User: The target is a STAS/SEC14 domain-containing protein from Mariprofundus sp. EBB-1, possibly just one domain of it.

Target sequence: MGQQTVFSTFTGHVTNAEIIAHQNELRSDPKFNPDMFELMDCIGEVSVDHIVANVIGLVDRSPWGRVSRRAIIAPDPLIFGRSKIFQAYISHEHGNVSVFRGMNAARKWLYEGEGKS

Starting minibinder: MRELIDALREAARTGDPDLLADAARMISETFAPGEPESDVEDFVQYVRDNLDEARVLFADLAAYLEARQ

Predicted starting complex, target first:
Amino acid sequence: MGQQTVFSTFTGHVTNAEIIAHQNELRSDPKFNPDMFELMDCIGEVSVDHIVANVIGLVDRSPWGRVSRRAIIAPDPLIFGRSKIFQAYISHEHGNVSVFRGMNAARKWLYEGEGKS
Amino acid sequence: MRELIDALREAARTGDPDLLADAARMISETFAPGEPESDVEDFVQYVRDNLDEARVLFADLAAYLEARQ
């Protein structure tokens, strides 16, 4: 049955501007639905700016609905840690974001409804 | 929440690695309850490996949470 999922792959050096642009592109896409899930794939060679504080405003104006689940897959320890900070901001605003070291755990959480609760 | 905010601020103010690690555990308990201990330990290790960054991030998070009280 079709739980619709946005698959977002991040590679190379990801800037604050690119993260903001990604959210704006989703908001503008006529195929986007706030109840979709997202899988944010950071498995490849990725570096990310120190950006958690700079995206606070986007948390307040998130296009994602309350039932959406968004998984971040970050085997790299630095990205994992920065993603945990992002999760803290999102969880405060009722988002369902979780961070995983691997794809299997993320897919279980997204599609089996079992959280890291 | 006040306990978390206070812990974040004190850890950021002092830069004490043990206080930063304690605050990291509190973040995990608050926003990701029930996650595996290995994930908690990975986050704590990130904080210990990136103390200057953690001080900035924890101060910012504390301010954000305080504003929503």

How does the binder sit?

Expert: All structures and binding effects here are predicted; none are measured. Binder helices 2, 3 and 4 lie against the target. The binder's F31, F43, Y46, L61 and Y64 cover a largely helical surface running from target L78 to E93, with salt bridges around the edges. This design is the first parent sequence, and a variant replaces it only by doing better.

User: Binder D39 meets target F80 and K116, F43 covers target G81, K84 and I85, and Y46 covers target L78, G81 and R82. Should D39N, F43D and Y46A be avoided?

Expert: Yes, predicted binding drops sharply, and no reliable pose emerges. Stripping both rings and burying a carboxylate probably spoils the fit against the target helix.

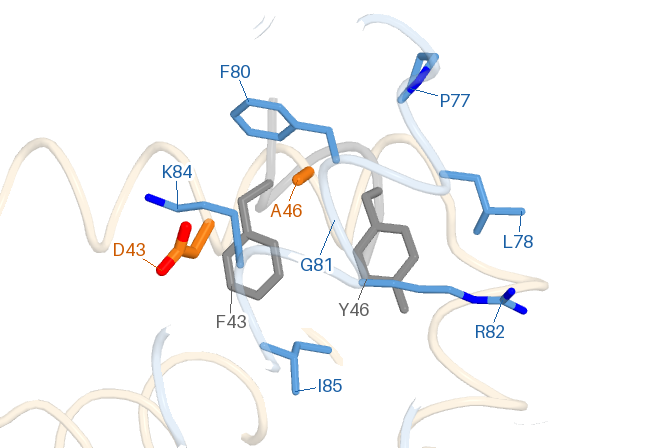
F43D and Y46A near target L78, G81 and I85, with old side chains gray, new ones orange and target residues blue. Here and below, any dashes link polar atoms that lie close in one sampled model; only those that persist from model to model count as bonds in the text.

User: Are F31H, E53V and Y64Q bad news for binding? F31 touches target A88 and S91, E53 target H50 and R82, and Y64 target I56, Y89, H92 and E93.

Expert: Yes, the prediction is weaker binding. H31 moves toward target Q87, V53 cannot salt-bridge target R82, and Q64 loses target H92 and E93. Binder L65 and R68 also leave target H92, so several losses may add up.

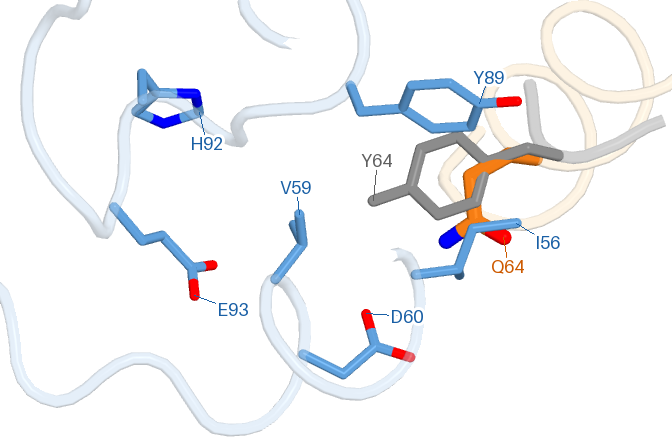
Y64Q beside target I56, Y89, H92 and E93.

User: I27 grazes target I85 and A88, D39 pairs with target K116, and F58 rests on target I85. With I27Q, D39E and F58V, would binding suffer?

Expert: Yes, it is expected to. Q27 hydrogen-bonds to the target K84 backbone, but E39 loses the salt bridge and V58 falls short of the target. The new bond apparently cannot repay those losses.

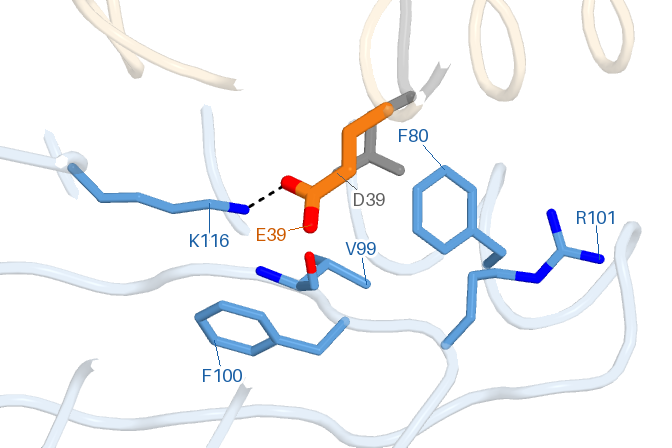
D39E near target F80, V99 and K116.

User: Thinking about F31M, E35M and L61Q. F31 and L61 both touch target A88, L61 also meets target Y89, and E35 pairs with target K84. Worth it?

Expert: Probably not; predicted binding falls steeply, with no dependable pose. Losing a salt bridge while making a greasy contact polar may be too much.

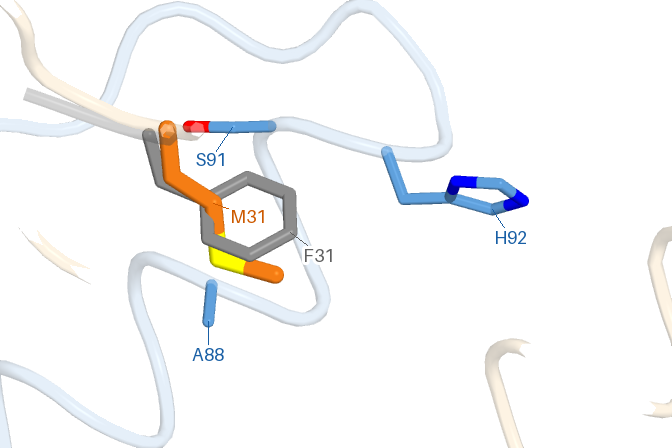
F31M near target A88, S91 and H92, with the variant laid onto the parent's pose.

User: Should A32I, L61F and Y64N be avoided? A32 skims target K84, Q87 and K116, while L61 and Y64 share target Y89.

Expert: Yes, modelled binding drops and the pose shifts. I32 reaches target Q87 and A88, F61 trades target A88 for I85, and N64 keeps only target Y89, through a hydrogen bond. The bulkier residues may push the binder aside, since its F43 leaves target G81.

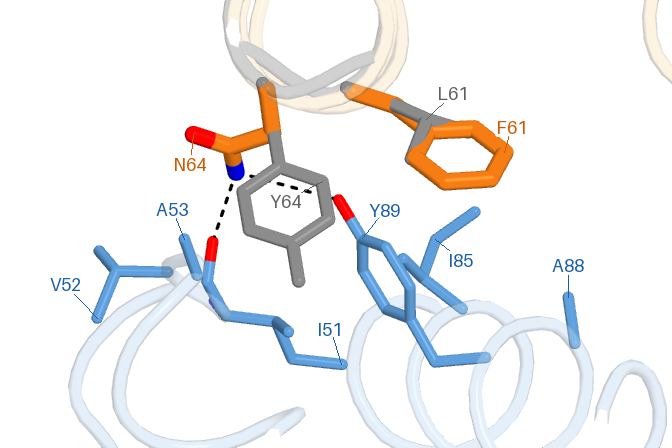
Y64N and L61F near target A53, I85 and Y89, with the old binder laid onto the new pose.

User: Are P33V, E35M and N50H bad news? P33 brushes target K116 and S117, E35 salt-bridges target K84, and N50 brushes target L78.

Expert: Yes, very bad in the prediction, which finds no settled pose. E35M again removes a charge partner for the lysine, and the proline may help shape the loop.

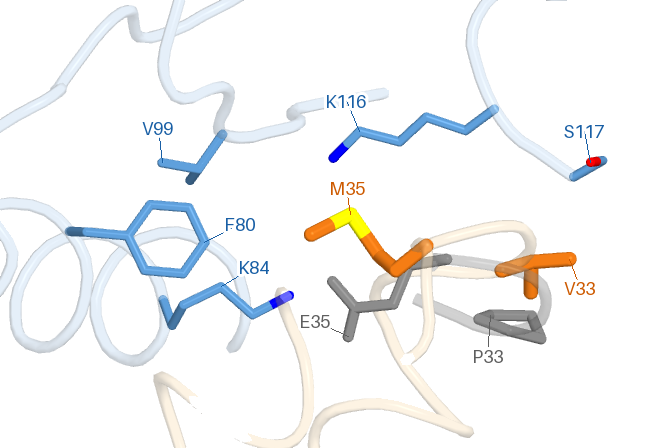
E35M and P33V near target K84, K116 and S117.

User: S28 lies near target K84, F58 on target I85, and Y64 against target I56, Y89, H92 and E93. Would S28N, F58Y and Y64V hurt binding?

Expert: No, it is predicted to hold about steady, so the parent sequence stays. V64 retains target I56 and Y89, N28 hydrogen-bonds to target K84, and Y58 loosens on target I85. New bonds to target Y89 from binder L57 and R68 may help offset lost contact with target H92.

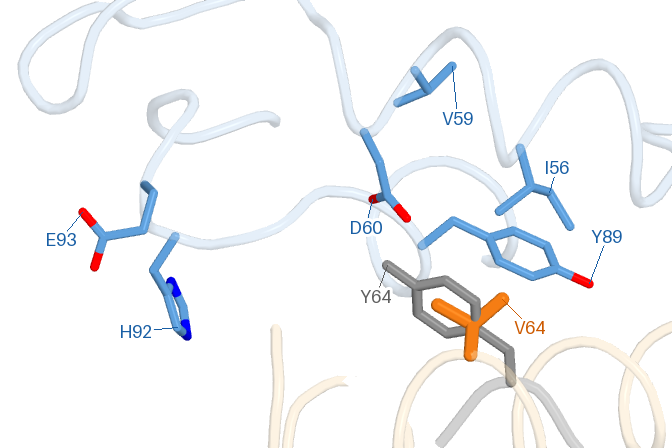
Y64V beside target I56, Y89 and H92.

User: What about F31M, F43Y and Y64N? The old rings cover target A88, G81 and Y89 respectively, among others. Worth it?

Expert: Probably not; a large loss is predicted, without a trustworthy pose. Two rings vanish and the third gains a hydroxyl that may be hard to bury, though their effects cannot be separated.

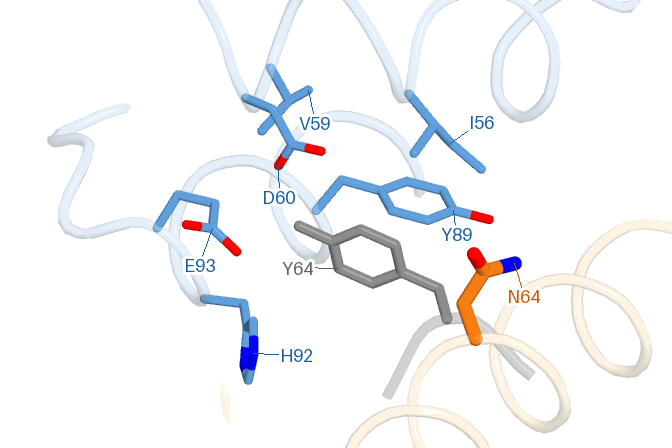
Y64N near target I56, Y89 and E93, with the variant laid onto the parent's pose.

User: F43 spans target G81, K84 and I85, binder D60 touches target A53, and L65 touches target H92. Should F43I, D60N and L65A be avoided?

Expert: Yes, computed binding drops heavily. I43 keeps only target K84, N60 moves to target I56 and Y89, and A65 loses contact. Glycine leaves a shallow hollow on a helix, which a flat ring probably fills better than isoleucine.

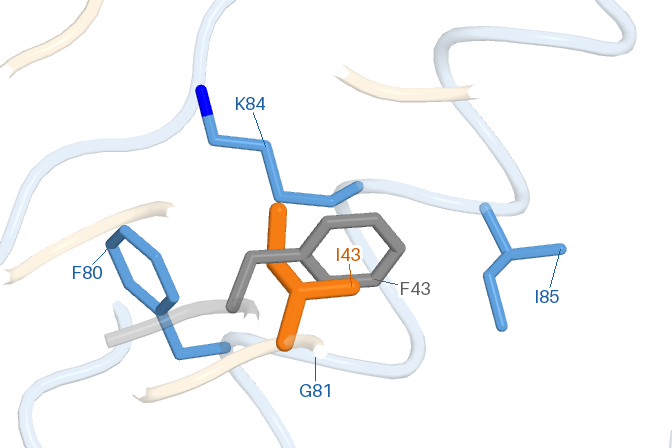
F43I beside target G81, K84 and I85.

User: Are P33K, Y46I and L61Y bad news? P33 skirts target K116, Y46 covers target L78, G81 and R82, and L61 meets target A88 and Y89.

Expert: Yes, predicted binding is much poorer, and the pose is unresolved. Isoleucine may cover too little at 46, tyrosine may crowd 61, and K33 could repel target K116.

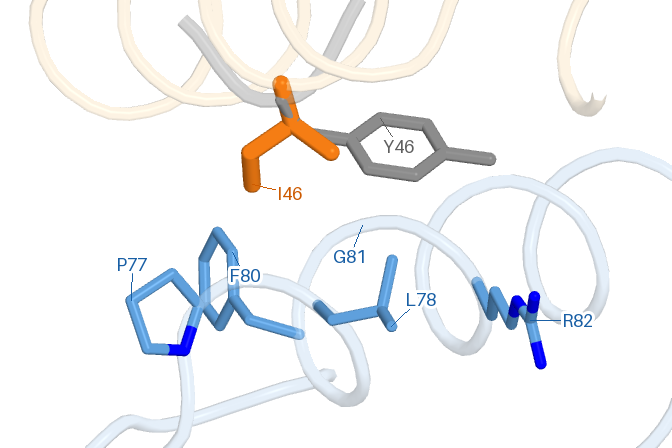
Y46I near target L78, G81 and R82.

User: If P33E, E35Y and L61Y were made, would binding suffer? The old residues sit by target K116, K84 and Y89 respectively.

Expert: Yes, severely by prediction, again with no credible pose. An acid at 33 does not rescue this combination, which removes the E35 salt bridge and may again crowd 61.

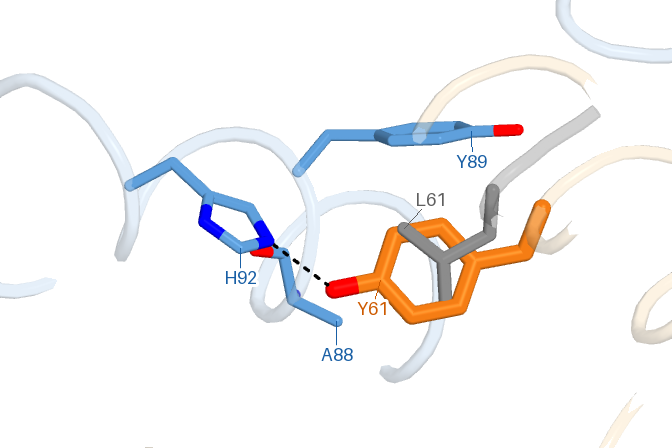
L61Y beside target A88, Y89 and H92.

User: Thinking about D39M, F43M and Y46W. D39 touches target F80 and K116, while F43 and Y46 flank target G81. Worth it?

Expert: Probably not; binding is predicted to fall a long way. M39 lies against target F80, F100 and R101 without a salt bridge, M43 loses target I85, and W46 picks it up. Plenty of contact survives, so charge and exact shape likely matter more than coverage.

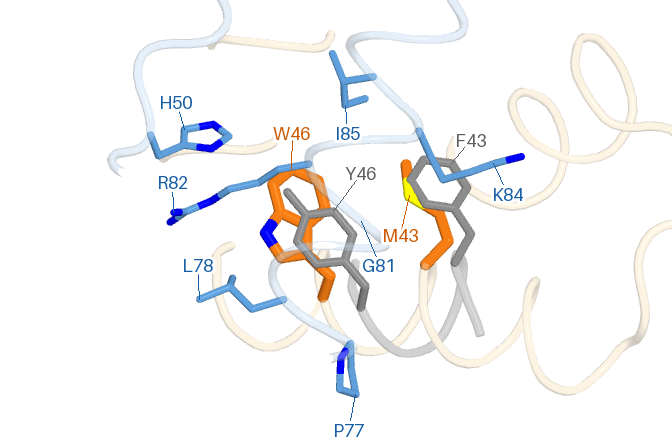
Y46W and F43M near target L78, G81, R82 and I85.

User: Should P33L, L57Y and F58V be avoided? P33 grazes target K116, L57 touches target H50, and F58 touches target I85.

Expert: Yes, predicted binding falls far, and no pose is convincing. Every P33 replacement so far shares that result, hinting at a structural role, though other edits always come along.

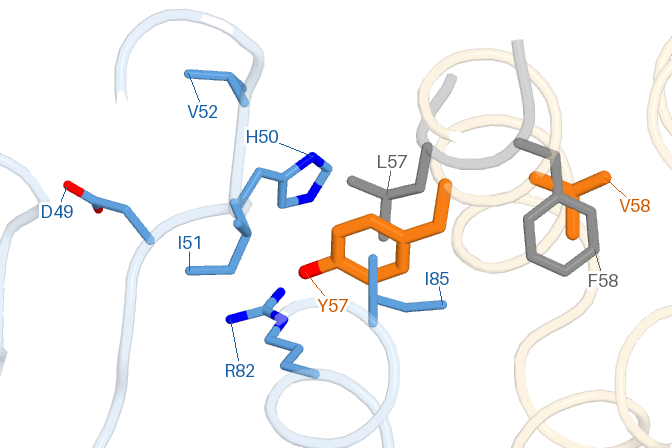
L57Y and F58V near target H50, R82 and I85.

User: Are A32M, L57Q and D60E bad news? A32 skims target K84 and Q87, L57 touches target H50, and binder D60 touches target A53.

Expert: No, they are good news: predicted binding improves, and this variant becomes the parent sequence. M32 settles against target K84, Q87 and A88, Q57 spans target H50 and I85, and E60 makes only light contact. Binder F31, E35 and D39 gain polar bonds to target S91, Q87 and K84 respectively. Flexible methionine may fill a gap without disturbing the pose, but no edit is isolated.

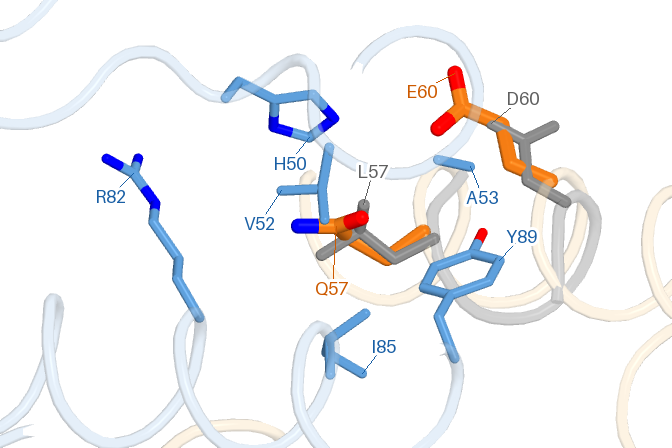
L57Q and D60E near target H50, A53, I85 and Y89.

User: M1 brushes target H92, L65 rests on it, and F31 now meets target A88, S91 and H92. Would M1I, F31W and L65F hurt binding?

Expert: Yes, modelled binding suffers. W31 and F65 keep the same partners, I1 loses touch, and binder L61 loses its backbone hydrogen bond to target Y89. The larger rings may nudge helix 4, but the contacts explain little.

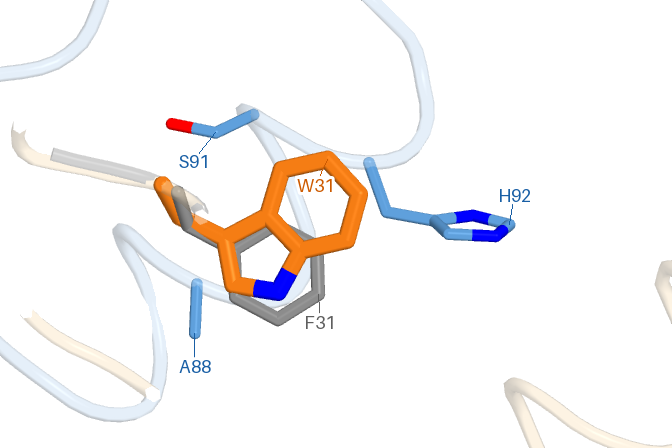
F31W beside target A88, S91 and H92.

User: Considering E29D, D52E and V56L. Only V56 reaches the target, lightly, at H50. Worth it?

Expert: Not for binding; essentially no change is expected, and the parent sequence stands. None of the new residues holds a target contact, which fits conservative edits away from the main interface.

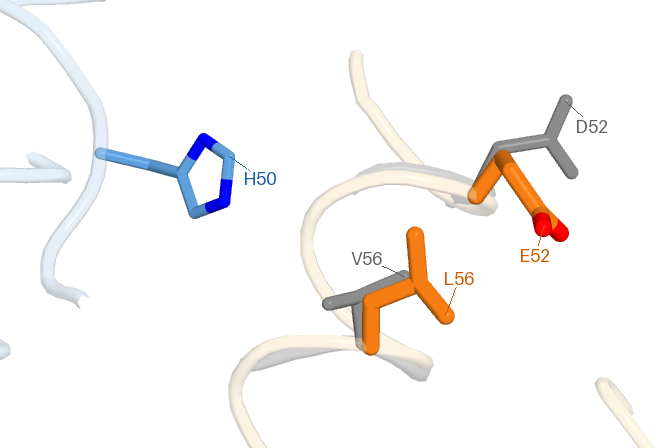
V56L and D52E near target H50.

User: Should A12V, D22E and E41R be avoided? None of the old residues has a lasting target contact.

Expert: No, they boost predicted binding and join the parent sequence. The new residues also stay off the target, yet binder Y46 gains target I85 and E60 gains target V52. An indirect effect on helix packing or charge is possible; the contacts do not establish the cause.

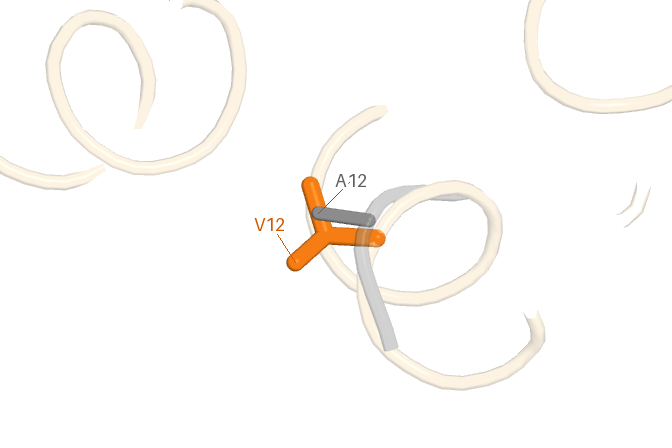
A12V, with no target residue close enough to draw.

User: Are D42F, L65F and R68T bad news? D42 touches target F80 and salt-bridges target R101. L65 and R68 meet target H92, and R68 pairs with target D60 and E93.

Expert: Yes, predicted binding weakens. F42 lies against target P77, F80 and R101, F65 stays on target H92, and T68 hydrogen-bonds to that histidine. These contacts probably cannot replace the salt bridges lost at both ends of the interface.

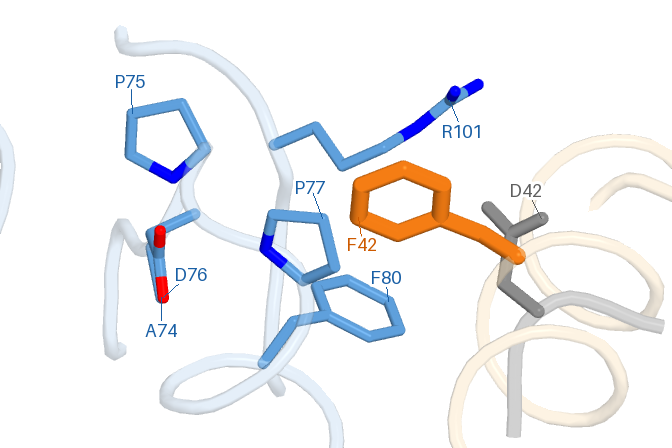
D42F near target P77, F80 and R101.

User: D39 now pairs with target K84, R101 and K116, F43 covers target G81, K84 and I85, and N50 brushes target L78. Would D39E, F43M and N50A hurt binding?

Expert: Yes, a large drop is predicted, with no reliable pose. Glutamate keeps the charge but may misplace it, and methionine lacks the flat ring.

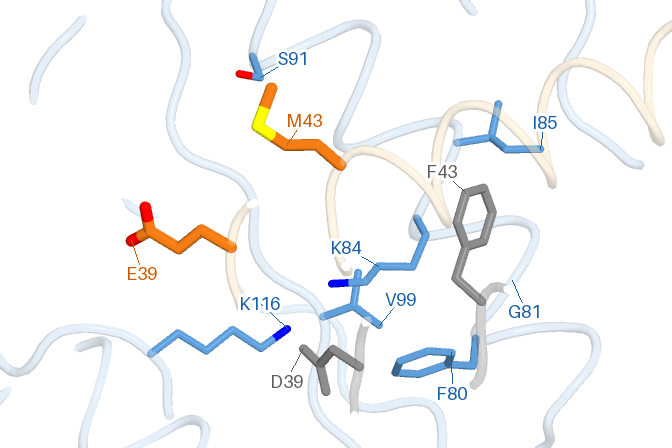
D39E and F43M near target G81, K84 and K116, with the variant laid onto the parent's pose.

User: Which design comes out best, and what does this target want?

Expert: The best carries A32M, L57Q and D60E, plus A12V, D22E and E41R. Its modelled interface is confident, and its predicted binding is far better than the starting design's.

Final sequence: MRELIDALREAVRTGDPDLLAEAARMISETFMPGEPESDVRDFVQYVRDNLDEARVQFAELAAYLEARQ

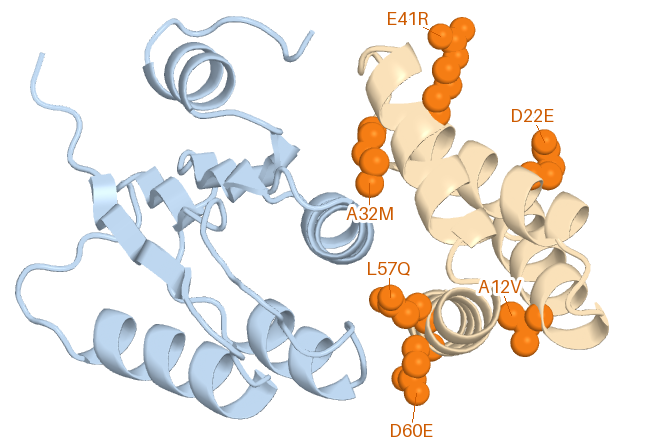
The final complex, with the target pale blue, the binder pale orange and side chains changed from the start as orange spheres.

The predictions favor a hydrophobic center edged with matched charges, though edits always come in groups, so each preference is an inference. In the center, they favor binder F43 and Y46 around target G81 and I85, F31 by target A88 and S91, and a modestly sized L61 against target Y89. Binder Y64 and L65 cover target H92, although one variant tolerates valine at 64. Flexible side chains, M32 and Q57, appear to suit the margins.

For charge, they favor binder E35, D39 and D42 facing target K84, R101 and K116, binder E53 facing target R82, and binder R68 facing target D60 and E93. They argue against replacing F43, Y46 or the loop's P33, putting large rings or glutamine at 61, lengthening D39, and trading salt bridges for hydrophobic bulk.